Stepwise mutation of a minibinder against an AbiEii/AbiGii family nucleotidyl transferase

The target was a nucleotidyl transferase of the AbiEii/AbiGii toxin family from Alphaproteobacteria.

Target sequence: MHPPEVRPVTDAVADTFGFADMQVVAFEDLFGGKLHAAVDRQHPRDLFDVKLLYENEGLTDALFRTFLIYVASSGRPPHELIKPSLSEIDDAFAKEFEGMTVRPVSLSELKDARARLTKDLLARLDDRAMRFLLSLHDAKPDFEVIGLPQAANLPAVRWKLLNLTKLKEQNPEKHTEQRQAIAGLLS

Starting minibinder sequence: SKFRKKLKEKQEELEKLMQKLKKFADDPKELEKLQKKLKKVQDKAIKLLEDNGVDKKTIKRMKLLVKMQEDDNIETAIILLKVFLEFLKANS

Predicted starting complex, target first:
């Protein structure tokens, strides 16, 4: 239902919900991508959108599952998305964002939104989500364990699996180090 | 029905405004006018749904999309408008 553009993640989300409600599919896909941006590039704009989400419904189970699709499609390893190194955002806020919103927002509010998001993502990381993340890293993602069997066919997922296979062949120590970091998220 | 007809009119008006946003992407004065019109039509569409018993969760989500649209660049605003139009379609 995005006539000029069709996004691959949108198709996987639609299949997950069984074609029941395209407004839900569109909303979850939009915010799944914004959550990924908020933990990856960590720009003040992304964090402002996260703040607004938390003023609404916050992180739901459906949105977390959509976020996991974005993790599986990401160029970044899962542990860097779920427990990211916090980027310094003071300069970007002052130069590129402050005063540019209709509703004023402080830097501390954006940092609080980031902290809340990362805490909530980690809190939702249960044994099933962990099994999925480890299976993904092993280049044999078990999308069934998180209820997303159709996501296995996404081109970005296939690209990530090729890169993980290449990593294991060319730098098995780094591949093992990353796997341990992913497993360590639960400890 | 009268509700459906009014809703379809809002959908068509928003679709026309979306095309104008794309057409005038490099004209800041025209974009400002279009975004003001866009917000007015979106607010009226939300009120129409609200007055006709659409659930509060859906209404809050639609209001969130408008808030985000106000504060974003034109390319992102168009993406947010497309999602808003999906909400109108689903509730017509």

All structures and binding outcomes described here were computed, and none was measured.

1. F87H/A90S left predicted binding about level with the reference, meaning the best design so far, initially the starting sequence. Binder Phe87 had packed on target Gln23 and Phe27, and His87 kept only Phe27. Ser90 lost alanine's contact with target Gln23, and binder Asn91 lost its hydrogen bond to the same residue. These contacts with Gln23 therefore seemed dispensable. The pair was not kept.

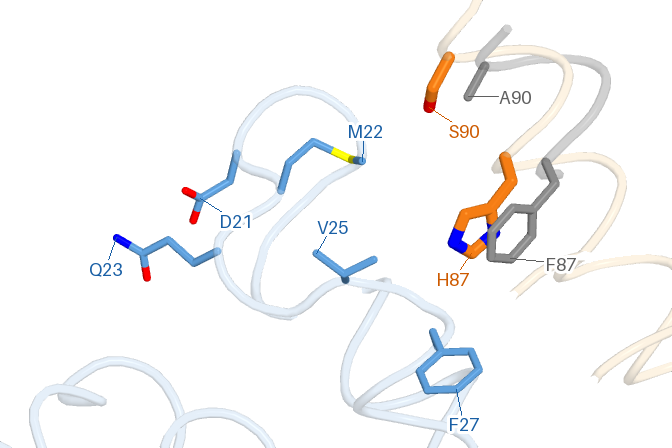
F87H/A90S near target Gln23 and Phe27, with old side chains in gray, new ones in orange and target residues in blue. These views use one predicted model apiece and draw its polar contacts as dashes; only those that persist from model to model count as bonds in the text.

2. Consider R61M, which greatly worsened predicted binding. Binder Arg61, in helix 3, had packed on target Phe27 and formed salt bridges with target Glu28 and Glu57. Methionine preserved the packing but had no charge to offer the glutamates. Although helix 4 contacts also shifted, the lost charge pairing was the likeliest cause, and arginine stayed.

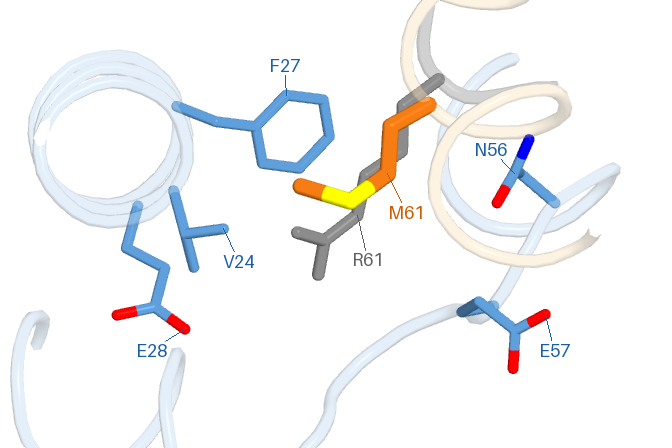
R61M with target Phe27, Glu28 and Glu57.

3. Relative to the reference, L64R/D72Q made a far poorer predicted binder, with no reliable placement on the target. Binder Leu64 had nestled among target Phe27, Phe31, Leu52, Leu53 and Asn56, while Asp72, in the binder's loop, had paired with target Arg45. Burying a charge in that mostly hydrophobic pocket could have been costly, but so could losing the salt bridge. Both mutations were discarded.

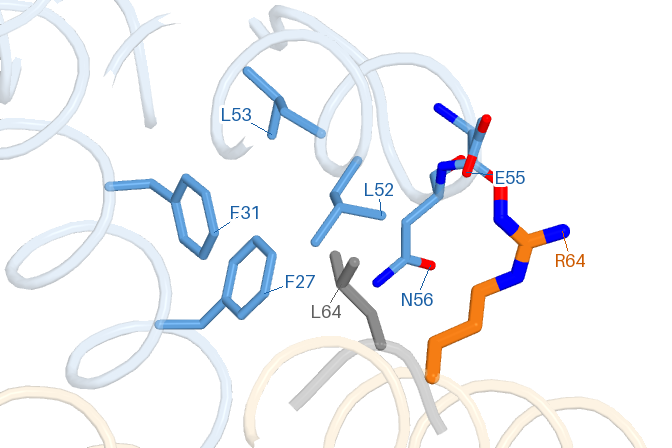
L64R among target Phe27, Phe31, Leu52, Leu53 and Asn56.

4. Introduced into the reference, L80T produced a predicted gain in binding. Leu80, in binder helix 4, had packed on target Leu30, which the smaller threonine only grazed. Binder Glu86 moved from target Ala26 to Gln23, and binder Asn91 lost its hydrogen bond. These changes did not readily explain the gain. The Thr80 design became the reference.

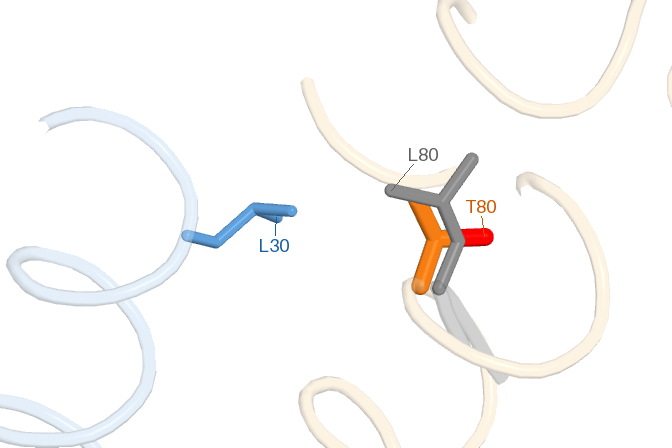
L80T beside target Leu30.

5. For L65F/V83I, the prediction was a decline in affinity. Binder Phe65 packed on target Phe27 and Leu30, which leucine had only brushed, and Ile83 traded valine's contacts with target Ala26 and Phe27 for Leu30. Meanwhile, binder Leu64 lost target Leu53 and binder Phe87 lost target Phe27. The added bulk may have displaced existing packing, and the pair was dropped.

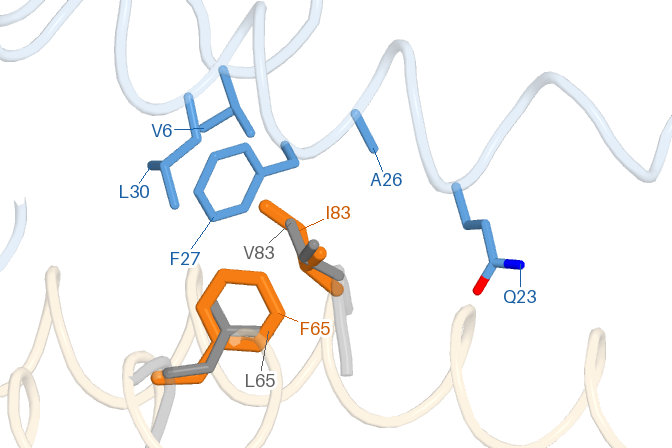
L65F/V83I with target Ala26, Phe27 and Leu30.

6. Next came K57R/L64I/V83W/A90R, which was predicted to worsen binding greatly. Binder Arg57 gained a salt bridge to target Glu57, Trp83 spread across target Thr10, Ala26, Asp29 and Leu30, and Arg90 touched target Gln23 as alanine had. However, binder Ile64 lost leucine's contacts with target Phe27 and Leu53. Isoleucine branches closer to the backbone and may have fitted the pocket poorly, though its effect was not isolated. The reference stood.

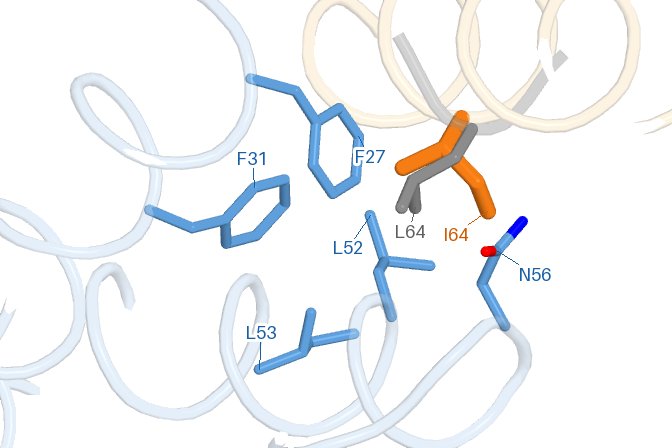
L64I with target Phe27, Phe31, Leu52, Leu53 and Asn56.

7. Compared with the reference, R61G/L64A/L65R/F87L gave a much poorer predicted binder, and no dependable complex emerged. The mutations removed the binder side chain that paired with target Glu57, shortened the pocket-filling leucine, put a charge near target Phe27 and Leu30, and replaced a ring that had packed on Phe27. Any of these could have contributed, and none was carried forward.

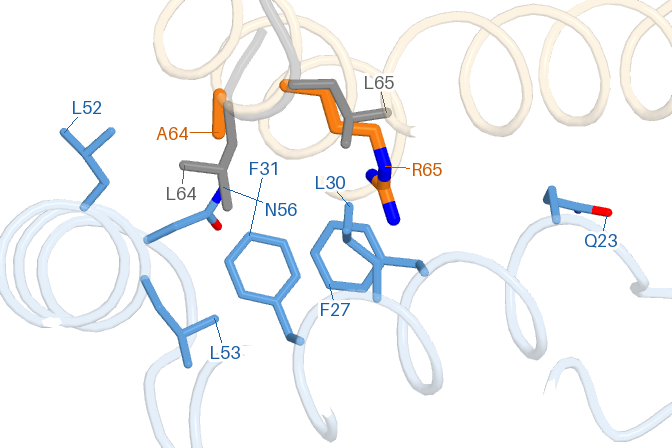
L64A/L65R, laid onto the earlier design's pose, near target Phe27, Leu30, Phe31 and Leu52.

8. Introducing K67R produced essentially no net change in predicted binding. Like the lysine before it, binder Arg67 packed on target Leu52 and lay near the positively charged target Arg103. It added a salt bridge to target Glu55, but binder Leu64 lost target Leu53 and helix 4 contacts rearranged. A new salt bridge was thus no guarantee of improvement, and the reference was unchanged.

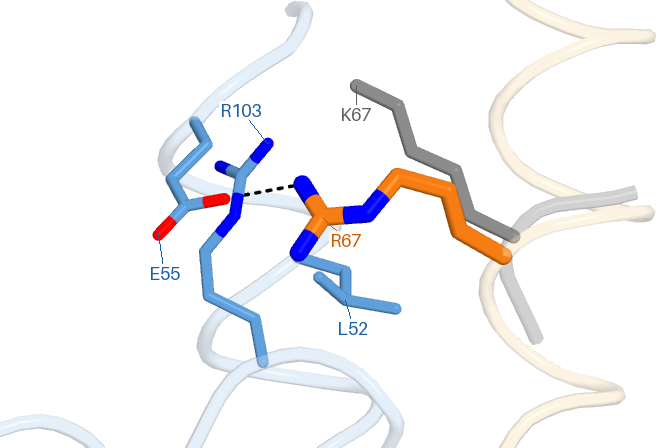
K67R with target Leu52, Glu55 and Arg103.

9. The affinity prediction for K67R/E86I was an improvement over the reference. Binder Arg67 again paired with target Glu55. In helix 4, binder Glu86 had packed only on target Gln23, whereas Ile86 covered Met22, Gln23 and Ala26, and binder Asn91 regained its hydrogen bond to Gln23. Since K67R alone had been neutral, E86I made the difference, at least alongside Arg67. A hydrophobic side chain probably suited this largely nonpolar patch better than a carboxylate. Both mutations entered the reference.

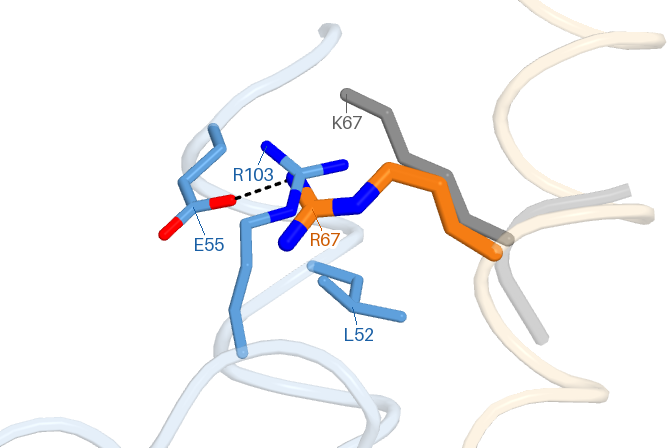
K67R between target Glu55 and Arg103, next to Leu52.

10. Consider K57E/R61H/E70Q/I86S, which sharply worsened predicted binding. Binder Glu57 brought a negative charge close to the target's own Glu57, and binder His61 offered that target residue a hydrogen bond in place of a salt bridge. Binder Gln70 scarcely reached target Val102, and Ser86 gave up nearly all of isoleucine's packing. Poorer charge matching and lost packing may have combined, and the set was discarded.

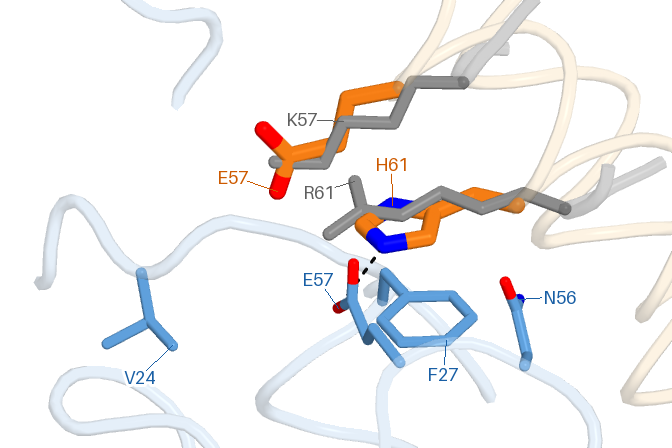
R61H/K57E near target Phe27 and Glu57.

11. Relative to the reference, I79D made a roughly equivalent predicted binder. Ile79, in binder helix 4, had made only glancing contact with target Leu30, while aspartate formed a salt bridge with target Arg7. Elsewhere, binder Met68 lost contact with target Leu30 and Asp49, and binder Asp71 with target Phe97. Gains and losses may have cancelled, and isoleucine was retained.

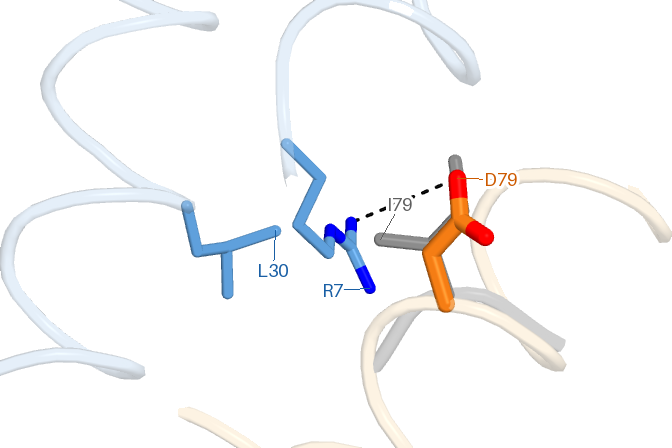
I79D with target Arg7 and Leu30.

12. Introduced into the reference, T58F/M68V/D71N/D72S produced a gain in predicted binding. Binder Phe58 packed on target Gln23 and Val24, where threonine had hardly reached. Binder Val68 kept methionine's contacts with target Phe31 and Asp49 but gave up Leu30 and Lys34. Binder Asp71 had paired with target Arg45 while lying near the like-charged Asp49. Neutral Asn71 instead packed on target Phe48 and Thr101 and hydrogen-bonded to the Val102 backbone, much as Asp71 had in the starting design. Binder position 72 had no stable contact before or after. New aromatic packing and relief of repulsion were plausible explanations, but no mutation could be credited individually. All four were carried forward.

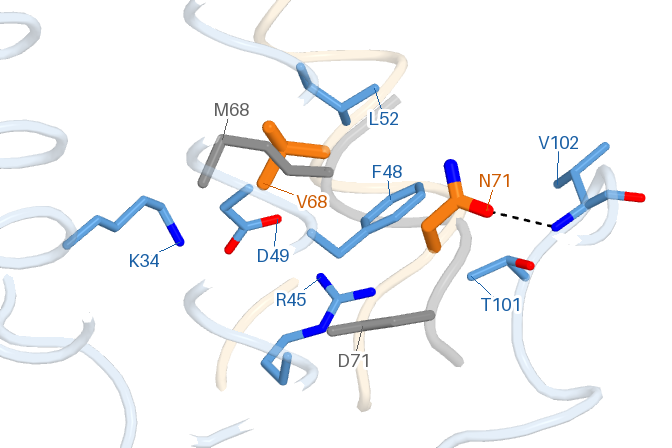
M68V/D71N with target Arg45, Phe48, Asp49, Thr101 and Val102.

13. With R61F/N71L/S72Q/I79L, predicted affinity fell steeply, and the binder could not be placed with confidence. Binder Phe61 could not reproduce arginine's salt bridge with target Glu57, and the Leu71 side chain could not hydrogen-bond to the target's Val102 backbone. Binder Ser72 had lacked a lasting contact, and Ile79 had rested on target Pro8. The lost polar interactions were the natural suspects, and the reference stood.

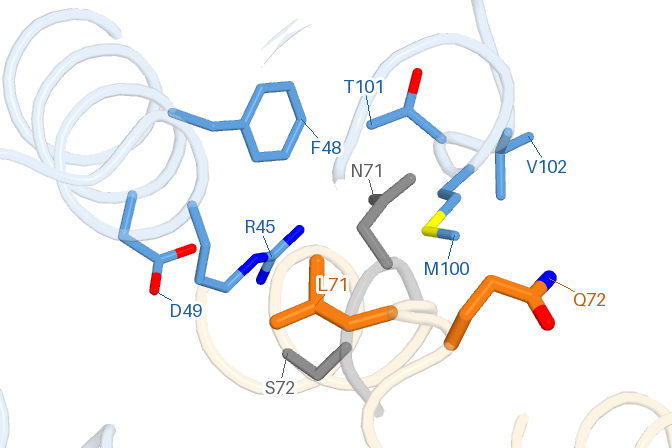
N71L/S72Q, laid onto the earlier design's pose, near target Phe48, Thr101 and Val102.

14. Next came F87W, which worsened predicted binding. Binder Trp87 kept phenylalanine's contact with target Phe27 but lost Gln23. Binder Asn91 lost its hydrogen bond, and binder Phe58 left target Gln23 and Val24, although binder Arg61 gained a salt bridge to target Glu28. Histidine had been tolerated here in step 1, so the larger ring may have crowded its neighbors. Phenylalanine stayed.

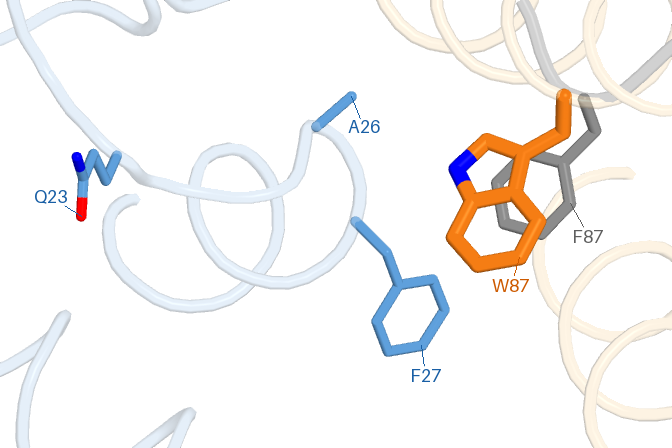
F87W with target Gln23, Ala26 and Phe27.

15. Against the reference, R61K/V83M made a far poorer predicted binder, without a trustworthy bound arrangement. Binder Lys61 preserved the positive charge but lacked the reach and flat guanidinium group of the arginine that had lain on target Phe27 and paired with Glu57. Methionine put a longer chain where binder Val83 had fitted against target Ala26 and Leu30. Either could have been responsible, and neither was kept.

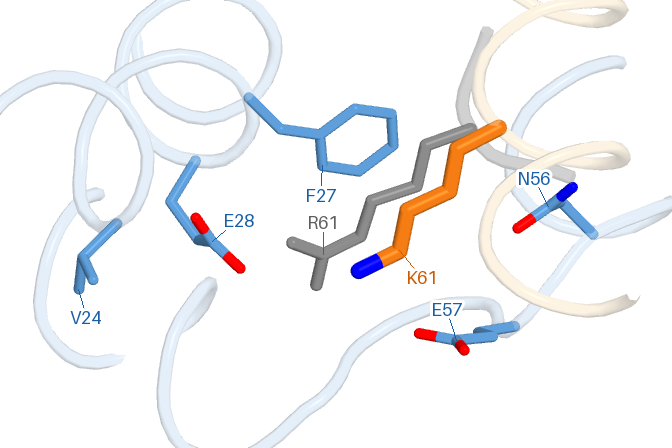
R61K with target Phe27, Glu28 and Glu57.

16. Introducing L65I produced no appreciable change in predicted binding. Binder Leu65 had skimmed target Phe27, Leu30 and Phe31, and isoleucine skimmed Phe27 and Leu30, while binder Thr80 came to pack on Leu30. This marginal position apparently accepted a hydrophobic residue of equal size. The reference was left as it was.

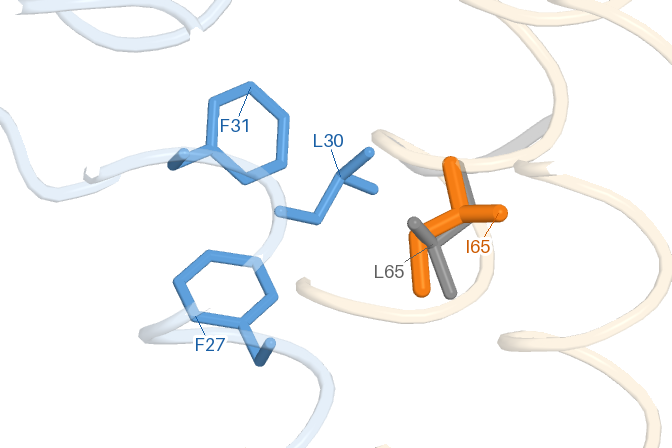
L65I near target Phe27, Leu30 and Phe31.

The best design overall came from step 12 and carried T58F/K67R/M68V/D71N/D72S/L80T/E86I. Its interface was modelled with confidence, and it was predicted to bind far better than the starting design.

Final minibinder sequence: SKFRKKLKEKQEELEKLMQKLKKFADDPKELEKLQKKLKKVQDKAIKLLEDNGVDKKFIKRMKLLVRVQENSNIETAIITLKVFLIFLKANS

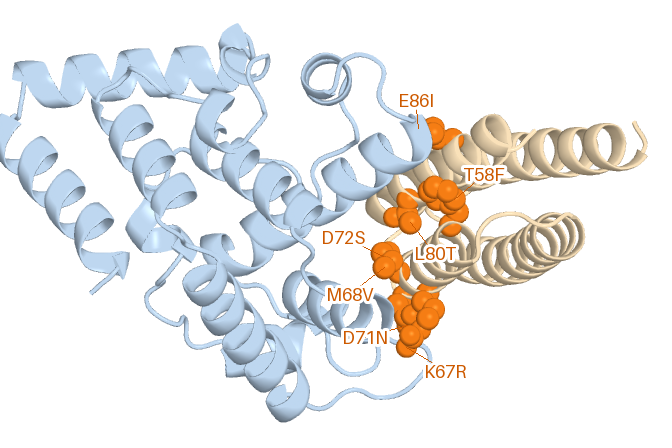
The final complex, with the target in pale blue, the binder in pale orange and side chains that differ from the start as orange spheres.

The predictions favored a binder anchored through helix 3, with Leu64 in the hydrophobic pocket of target Phe27, Phe31, Leu52 and Leu53, and Arg61 lying on target Phe27 and pairing with Glu57. Every variant that replaced either fared far worse, although only R61M was tested alone. Along the same helix, the favored design had aromatic Phe58 on target Gln23 and Val24, Arg67 paired with target Glu55, compact Val68 on target Phe31, Glu70 on target Val102, and neutral, polar Asn71 bonded to the Val102 backbone. These were supported as a set rather than individually.

On binder helix 4, the predictions favored hydrophobic Ile86 over target Met22 and Ala26, a smaller residue such as threonine at position 80, and a ring no larger than phenylalanine at position 87 against target Phe27. Val83 was best left small, since every variant enlarging it declined, though always alongside other mutations. Binder positions 65 and 79 showed some tolerance. The modelled results argued against disturbing the two anchors, crowding the surface around target Phe27 and Leu30, and counting on an extra salt bridge alone to improve binding.